# An Antibody Fv on a Phage Tail Tube Protein, Step by Step

The target is phage tail tube protein GTA-gp10 from Roseobacteraceae.

Target sequence: MSARRGAIPFEVDGTTFQMRFSVNAMLAYEDKFGENFVGALREMEDKDVPDFKRLRGLFWAGVGPDQISVEEAGELISDVGFSGAVALITQAAQAAFPEAVADKADDQGNAAAGGKPREKAKAST

Starting antibody, each chain numbered straight through from 1: VH: EVQLVESGGGLVQPGGSLRLSCAASGFTFSLYSMVWVRQAPGKGLEWVAFILLDGSKKYYADTMKGRFTISRDNSKNTLYLQMNSLRAEDTAVYYCTRALILNPELEVWGQGTLVTVSS VL: DIQMTQSPSSLSASVGDRVTITCSASSSVYYVYWYQQKPGKSPKPWIYRTSNLHSGVPSRFSGSGSGTDFTLTISSLQPEDFATYYCQHQYNYKWTFGQGTKVEIK

Predicted complex (target, then binder):
Amino acid sequence: MSARRGAIPFEVDGTTFQMRFSVNAMLAYEDKFGENFVGALREMEDKDVPDFKRLRGLFWAGVGPDQISVEEAGELISDVGFSGAVALITQAAQAAFPEAVADKADDQGNAAAGGKPREKAKAST
Amino acid sequence: EVQLVESGGGLVQPGGSLRLSCAASGFTFSLYSMVWVRQAPGKGLEWVAFILLDGSKKYYADTMKGRFTISRDNSKNTLYLQMNSLRAEDTAVYYCTRALILNPELEVWGQGTLVTVSS
Amino acid sequence: DIQMTQSPSSLSASVGDRVTITCSASSSVYYVYWYQQKPGKSPKPWIYRTSNLHSGVPSRFSGSGSGTDFTLTISSLQPEDFATYYCQHQYNYKWTFGQGTKVEIK
Repeated sequence: MSARRGAIPFEVDGTTFQMRFSVNAMLAYEDKFGENFVGALREMEDKDVPDFKRLRGLFWAGVGPDQISVEEAGELISDVGFSGAVALITQAAQAAFPEAVADKADDQGNAAAGGKPREKAKAST
Repeated sequence: EVQLVESGGGLVQPGGSLRLSCAASGFTFSLYSMVWVRQAPGKGLEWVAFILLDGSKKYYADTMKGRFTISRDNSKNTLYLQMNSLRAEDTAVYYCTRALILNPELEVWGQGTLVTVSS
Repeated sequence: DIQMTQSPSSLSASVGDRVTITCSASSSVYYVYWYQQKPGKSPKPWIYRTSNLHSGVPSRFSGSGSGTDFTLTISSLQPEDFATYYCQHQYNYKWTFGQGTKVEIK
């Protein structure tokens, strides 16, 4: 089993999963939930108590939209615990964005593939 | 209110050991990564170590690697720094701070605890 | 690893002066973060994501830059602005600070 670059492995009941924020994972999140992926990650970090819908959506996108349903992502979060789920998402986010990126970076050819972005435009929060 | 309180500093001889503690309150400690930063007298800020919110990842500045160990006990809302093989250049005020990755400013700082290493 | 170099290391200025502090990264970075520190106190977050002032920071402060070169500017220095200023960057779980710029009374 080869892990792709930036994949964070975890195990539930002997089954190994991988958490990775590829470009396709980010697009799947945005298509499914209608909100900016980077903004959702920042909101998750800024809140003392996670928004359950956002946490589950980010987890689902990271494990693989083609591998699990959103509801199955919720069950996996219950199995690893909220702190564990946040830790997995945090690690996958750091691997995908080795440094913070600008809001609205998608308009500027964002480095979602792990490179540094081109010159940023002014972002709004 | 969010608070971080460092303790455990003091005078120690070269080659000695010391364990620093940082008591956290006013926030959900297990949802935040933690960082130690130090400042030698009259000098700038220097990052020491990082620990992920669940303790599963730890990173150290190269000059501390192998001598210092960061750890946390989420059930006690406490961060630790075990310092071994202390040298005179480790003399500093040590700050704990909480950290986020996507918002990597160090927003909340403790008051610091002074470690003095001298013979 | 990315190195952050501040210039100058110290400066003397009078109330009302325009002050500019620079921070240079050893390779291109997306954002820098600035802190203010007064003697005997912990650092305070001051400017985030290069140009955004934290709540309570006076509008005489500004931040700018991109790539490797970043600045903090005080348009009209006030008595409460005499402090040391640090730039900072985070990459791959590591925090890197500039060496600091001390702003002193002339």

No laboratory measurement stands behind this handout: the structures and the binding outcomes alike are computed predictions.

## CDR-H3, with a swap in CDR-L1

Problem: In CDR-H3, VH L100 packs against the target's E45. I'm tempted to drop VH L100→I from the panel. Would that mean missing a better binder?

Solution: No, drop it; predicted binding declines sharply, and the starting design remains the incumbent. The model finds no pose it trusts for the variant, so there are no new contacts to read. Leucine and isoleucine are alike in size and greasiness, so the likely issue is side-chain shape.

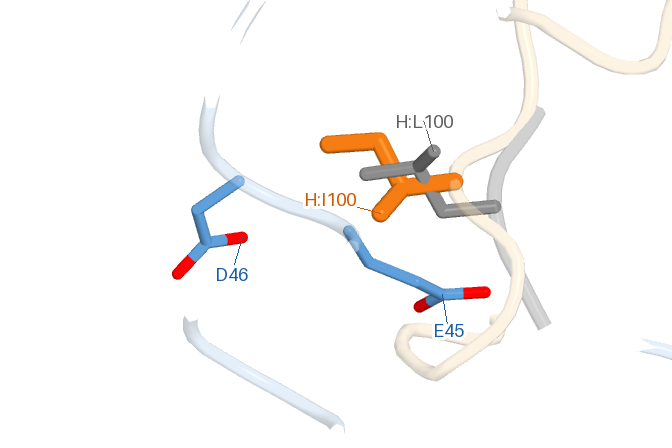
VH L100→I, with the variant laid onto the earlier design's pose: old side chain gray, new one orange, target residues E45 and D46 blue. These views use one predicted model apiece and draw its polar contacts as dashes; only those that persist from model to model count as bonds in the text.

Problem: The next step joins two swaps, VH L106→K / VL Y30→E. VH L106, late in CDR-H3, has no steady target contact. VL Y30, in CDR-L1, packs on the target's E99 and V101, and its backbone hydrogen-bonds to E99. Is predicted binding better after the pair, or not?

Solution: Better, yes, by a plain margin in the prediction. Both swaps are carried forward in the new incumbent. VH K106 now packs on the target's D46 and forms a salt bridge with it. VL E30 keeps its backbone bond and packing at E99, but loses V101 and sets like charges side by side. The pose also shifts. Opposite charges make K106 the more natural source of the gain, though the swaps came together and their effects can't be separated.

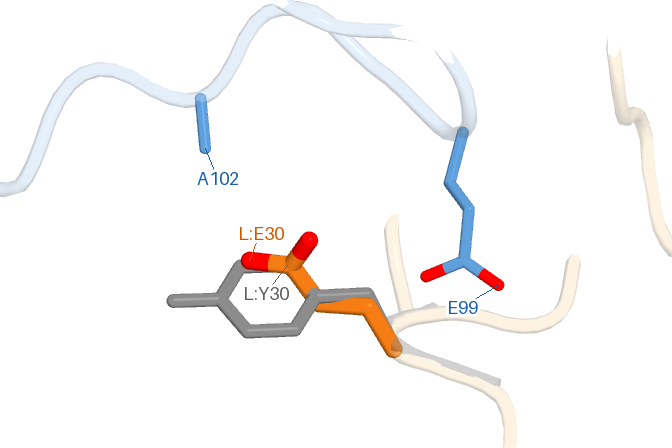
VL Y30→E, with the old binder laid onto the new pose and target residues E99 and A102 drawn.

## CDR-H1

Problem: VH Y32 sits in CDR-H1, where it hydrogen-bonds to the target's D48. Is the VH Y32→K variant a stronger binder?

Solution: Yes, stronger, the model predicts, and plainly so; K32 joins the incumbent. Its side chain hydrogen-bonds to the backbone of the target's E45 and K47. Nearby, VH T28 gains a hydrogen bond to D48, while VH L31 loses its packing there and VL N92 loses its backbone bond to P98. A positive charge probably suits this stretch of the target, which holds E45, D46 and D48.

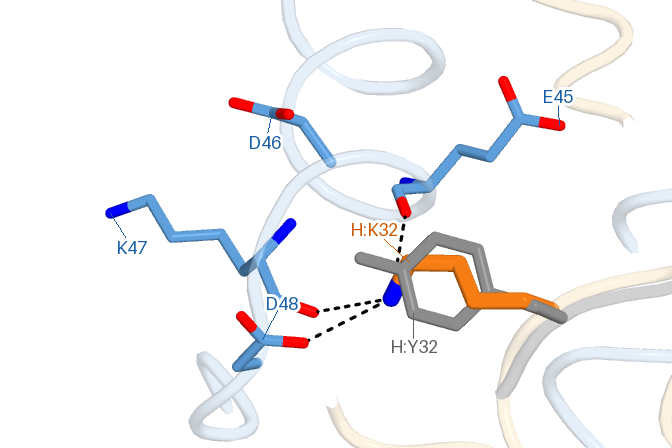
VH Y32→K, with target residues E45, D46, K47 and D48 drawn.

## CDR-H3 and CDR-L3

Problem: VH I101, in CDR-H3, packs on the target's Q94, and its backbone hydrogen-bonds to E45. What's VH I101→L likely to do to binding?

Solution: Likely nothing; it is predicted to bind about as well, and the incumbent stays. L101 keeps both contacts and adds packing on the target's A93. Elsewhere, VL R49 gains packing on V101 and VH N103 loses its packing on R42. The two side chains are similar in size and equally greasy, which may be why the change is neutral.

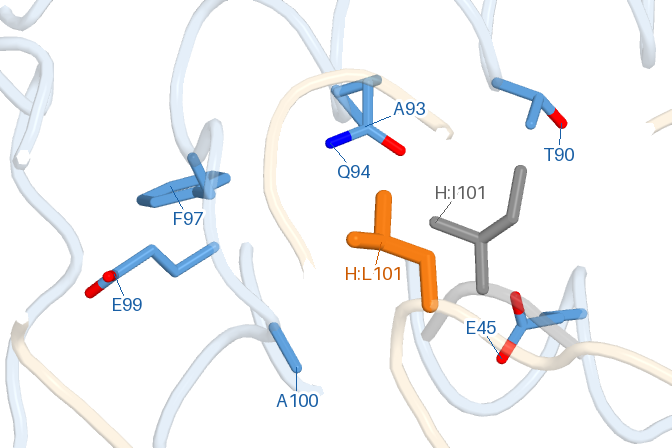
VH I101→L, with target residues including E45, T90, A93 and Q94 drawn.

Problem: The same VH position is swapped again, now with a partner in CDR-L3: VH I101→S / VL Y93→F. I101 has the contacts just described, and VL Y93 packs on the target's Q94. I'm tempted to drop this pair from the panel. Would that mean missing a better binder?

Solution: No, drop it; predicted binding falls a long way, and the incumbent stays. The model can't place the variant with confidence, so neither new side chain has contacts worth reading. Serine is small and polar where isoleucine and leucine are greasy, so it is the likelier culprit, but VL Y93→F was never tried alone.

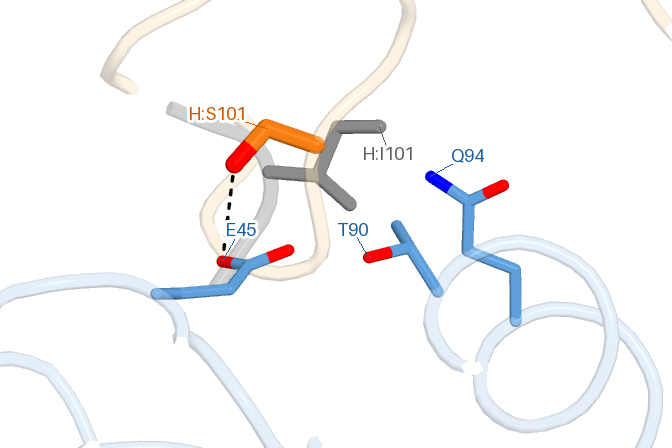
VH I101→S, with target residues E45, T90 and Q94 drawn.

Problem: VL Y93 is now swapped by itself, to an acid. It still starts from packing on the target's Q94. Is predicted binding better after VL Y93→D, or not?

Solution: Not. It's predicted to be worse, and the incumbent keeps Y93. D93 still packs on Q94, so the listed contacts don't explain the decline.

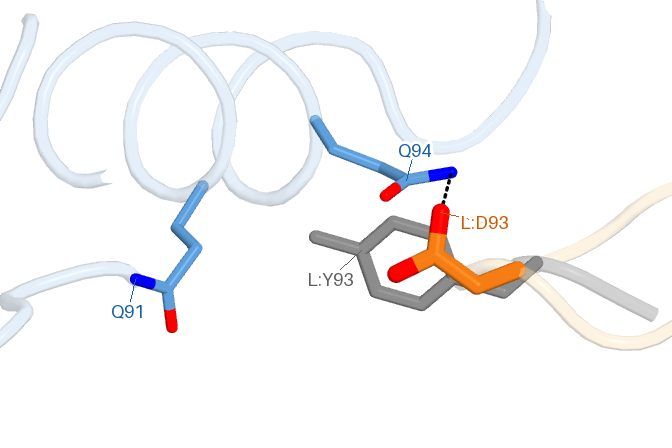
VL Y93→D, with target residues Q91 and Q94 drawn.

## CDR-H2

Problem: VH L53, in CDR-H2, packs on the target's S83, V86 and A87. Is the VH L53→W variant a stronger binder?

Solution: No, it's a much weaker binder by prediction, and the incumbent stays. No dependable pose emerges, so the tryptophan's contacts are unknown. Its bulk is probably too much for the space leucine fills.

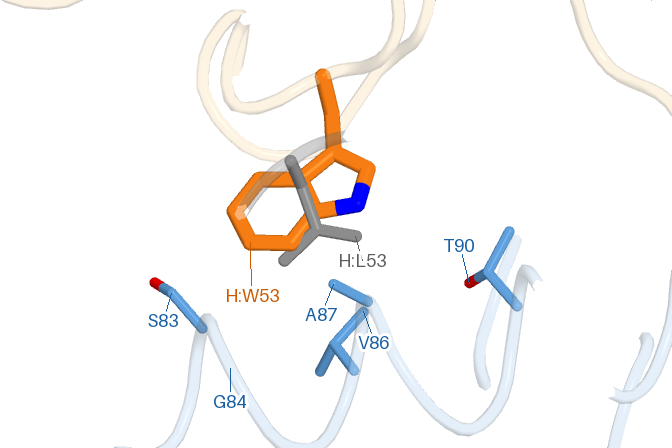
VH L53→W, with target residues S83, G84, V86, A87 and T90 drawn.

Problem: Next door, VH D54 packs on the target's A87. What's VH D54→A likely to do to binding?

Solution: Likely diminish it, and by a large amount; the incumbent stays. A54 only grazes the target's S83, and VH L53 loses its packing on that same residue. Alanine's small size may account for the lost contact, though a drop this large is more than these contacts explain.

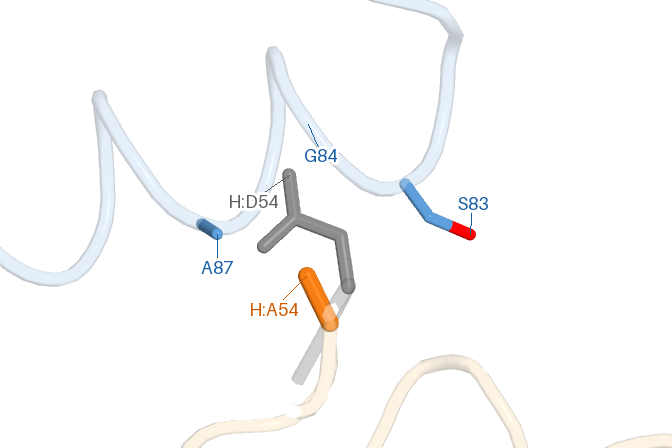
VH D54→A, with target residues S83, G84 and A87 drawn.

Problem: Back at VH L53, with its packing on the target's S83, V86 and A87, the swap is to a different aromatic. I'm tempted to drop VH L53→F from the panel. Would that mean missing a better binder?

Solution: No, drop it; binding is predicted to decline steeply, and the incumbent stays. F53 still packs on V86 and A87 but loses S83. The pose shifts, costing VH L31 its packing on V86, and VH L52 and D54 theirs on A87; VL N92 regains its backbone bond to P98. As with tryptophan, the larger ring seems a poor fit here.

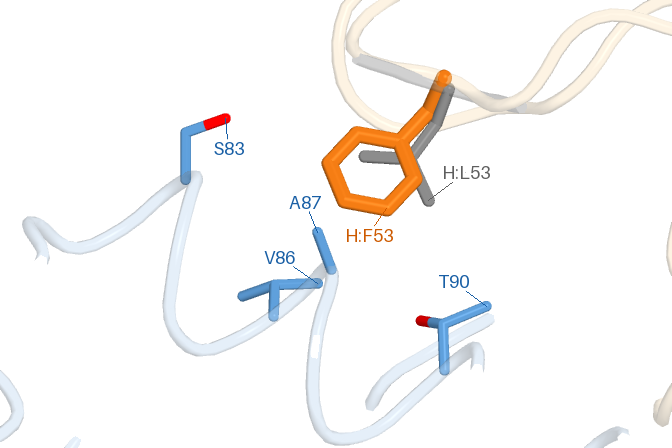
VH L53→F, with the old binder laid onto the new pose and target residues S83, V86, A87 and T90 drawn.

## CDR-L1

Problem: VL Y31, in CDR-L1, packs on the target's E99 and A100. Is predicted binding better after VL Y31→F, or not?

Solution: Not better; unchanged, as far as the model can tell, so the incumbent stays. F31 touches E99 and A100 only lightly, and VH T28 loses a hydrogen bond to D48. The swap removes just a hydroxyl, which has no listed hydrogen bond to the target in the incumbent, so little may be lost with it.

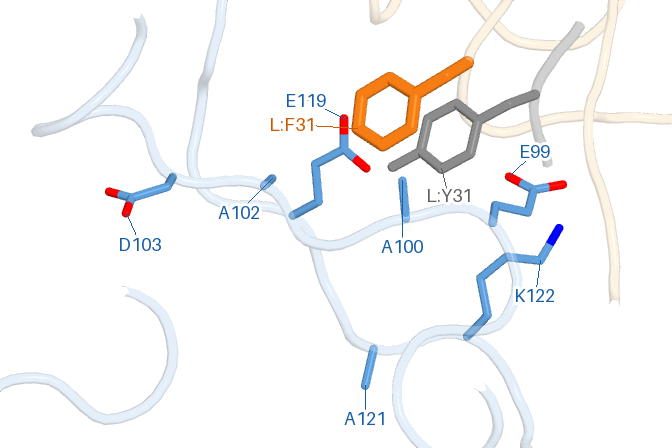
VL Y31→F, with target residues including E99, A100 and A102 drawn.

## CDR-H2 and CDR-H3 together

Problem: This step pairs VH L52→K / N103→F. L52, in CDR-H2, packs on the target's A87 and Q91. N103, in CDR-H3, packs on R42, and its side chain hydrogen-bonds to E45 and to the backbone of R42; its own backbone also bonds to E45. Is the double variant a stronger binder?

Solution: No, it's predicted to be a far weaker one, and the incumbent stays. Again the modelled pose is too uncertain to give contacts. Phenylalanine can't replace asparagine's side-chain hydrogen bonds, which may matter, but lysine at 52 arrived with it and the blame can't be divided.

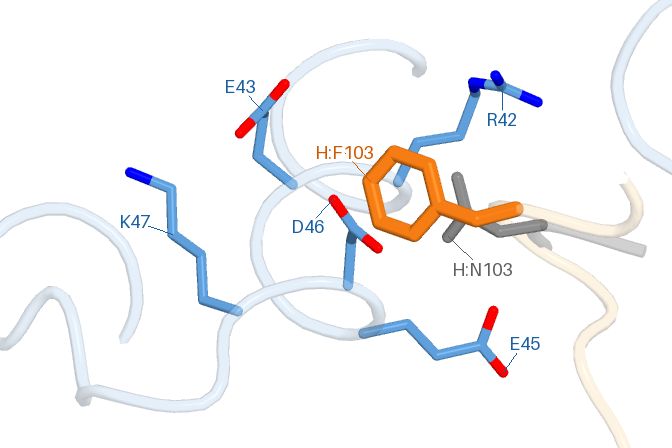
VH N103→F, with the variant laid onto the earlier design's pose and target residues including R42, E45 and D46 drawn.

Problem: Another CDR-H3 pair is VH L102→M / E105→L. L102 packs on the target's L41, R42, E45 and V101, and its backbone hydrogen-bonds to R42 and E45. E105 forms a salt bridge with R42. What's the pair likely to do to binding?

Solution: Likely diminish it, the model says, and the incumbent stays. M102 keeps the backbone bonds and gains packing on A93 but loses it on R42, while L105 has no steady target contact. The pose shifts, and VH K32 loses its hydrogen bond to the backbone of E45. Leucine has no charge to offer R42, so the lost salt bridge is a plausible cost, though the two swaps aren't separated.

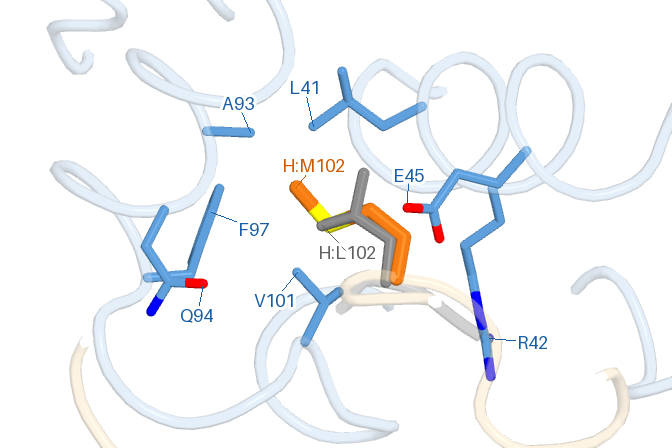
VH L102→M, with target residues including L41, R42, E45, A93 and V101 drawn.

Problem: VH D54, packing on the target's A87, is swapped for the longer acid. I'm tempted to drop VH D54→E from the panel. Would that mean missing a better binder?

Solution: No, drop it; predicted binding declines, and the incumbent stays. E54 hydrogen-bonds to and packs on the target's S83. In exchange, VH L53 loses its packing on S83, and VH L52 loses A87. The charge is unchanged, so the extra length is the likely trouble.

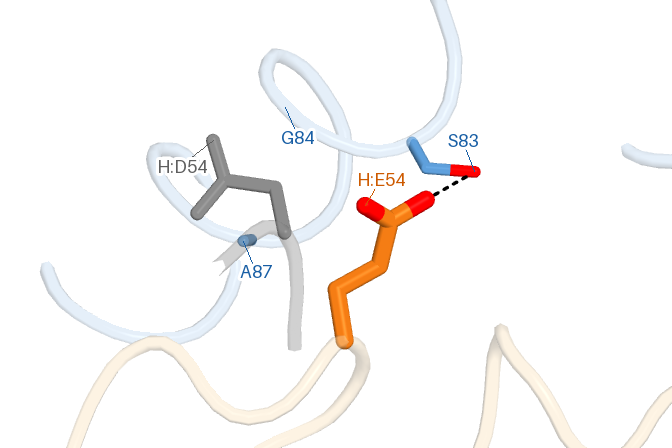
VH D54→E, with target residues S83, G84 and A87 drawn.

Problem: VH S56, also in CDR-H2, just grazes the target's Q91. Is predicted binding better after VH S56→Y, or not?

Solution: Not. It's worse in the prediction, and the incumbent keeps S56. Y56 finds no steady target contact, the pose shifts, and VH L52 loses its packing on A87. Tyrosine's bulk may be disturbing its surroundings.

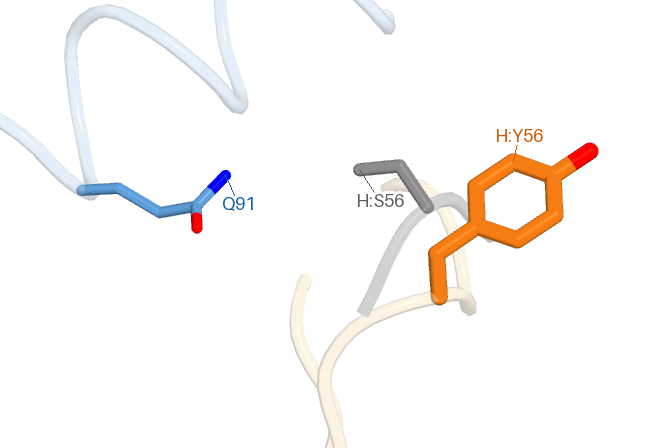
VH S56→Y, with target residue Q91 drawn.

Problem: VH L102 returns, alone this time, with its packing on the target's L41, R42, E45 and V101 and its backbone bonds to R42 and E45. Is the VH L102→F variant a stronger binder?

Solution: Yes, stronger, by a plain predicted margin, and F102 joins the incumbent. It keeps every one of those contacts and adds packing on the target's T90 and A93. VL N92 also regains its backbone bond to P98. The larger aromatic side chain probably covers more of the target's surface.

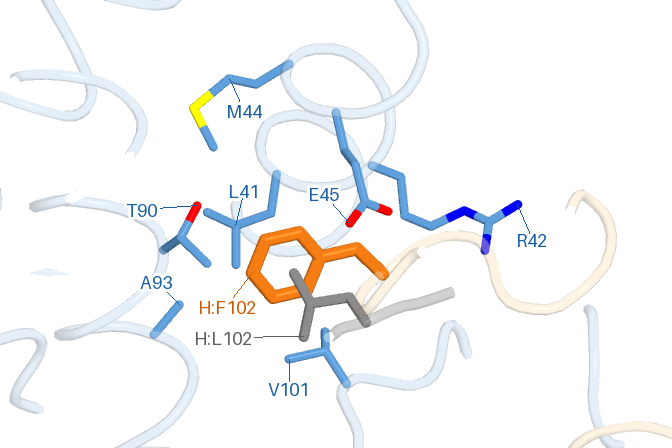
VH L102→F, with target residues including L41, R42, E45, T90, A93 and V101 drawn.

## The finished design

The overall best is the last incumbent, carrying VH Y32→K / L102→F / L106→K and VL Y30→E. It is predicted to bind far better than the start.

Final antibody: VH: EVQLVESGGGLVQPGGSLRLSCAASGFTFSLKSMVWVRQAPGKGLEWVAFILLDGSKKYYADTMKGRFTISRDNSKNTLYLQMNSLRAEDTAVYYCTRALIFNPEKEVWGQGTLVTVSS VL: DIQMTQSPSSLSASVGDRVTITCSASSSVEYVYWYQQKPGKSPKPWIYRTSNLHSGVPSRFSGSGSGTDFTLTISSLQPEDFATYYCQHQYNYKWTFGQGTKVEIK

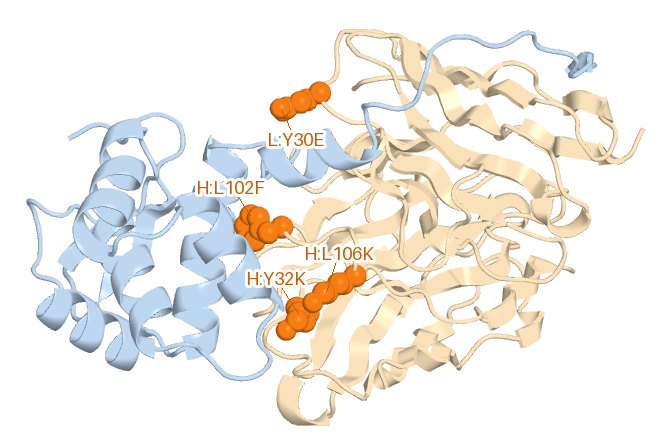
The whole final complex, target pale blue and binder pale orange, with the side chains that differ from the start as orange spheres.

## What this target wants from a binder

The predictions favor positive charge facing the target's acidic stretch, E45 to D48. Lysine at VH 32 helps on its own; lysine at VH 106 pairs with D46, but its gain came alongside VL Y30→E, so that lesson is less sure. Glutamate at VL 30 is tolerated in that pair, not proven helpful.

In CDR-H3, the predictions favor a large aromatic at VH 102, spread over L41, T90, A93 and V101. VH 101 accepts isoleucine or leucine, and serine there is a suspect. Keep leucine at VH 100, where even isoleucine fares badly. Keeping N103 and E105, with their polar contacts to E45 and R42, is the cautious choice, since each was changed only as part of a pair.

In CDR-H2, fit is tight. The predictions favor leucine at VH 53 over larger aromatics, aspartate at 54 over anything shorter or longer, and small serine at 56 over tyrosine. Leucine at 52 packs on A87 and Q91; lysine there was tested only in a failing pair.

On the light chain, tyrosine or phenylalanine serves at VL 31, while VL 93 should not become aspartate. VL H89 and Y91 touch E99 but were never varied, so their contacts are a reason for care, not a tested rule.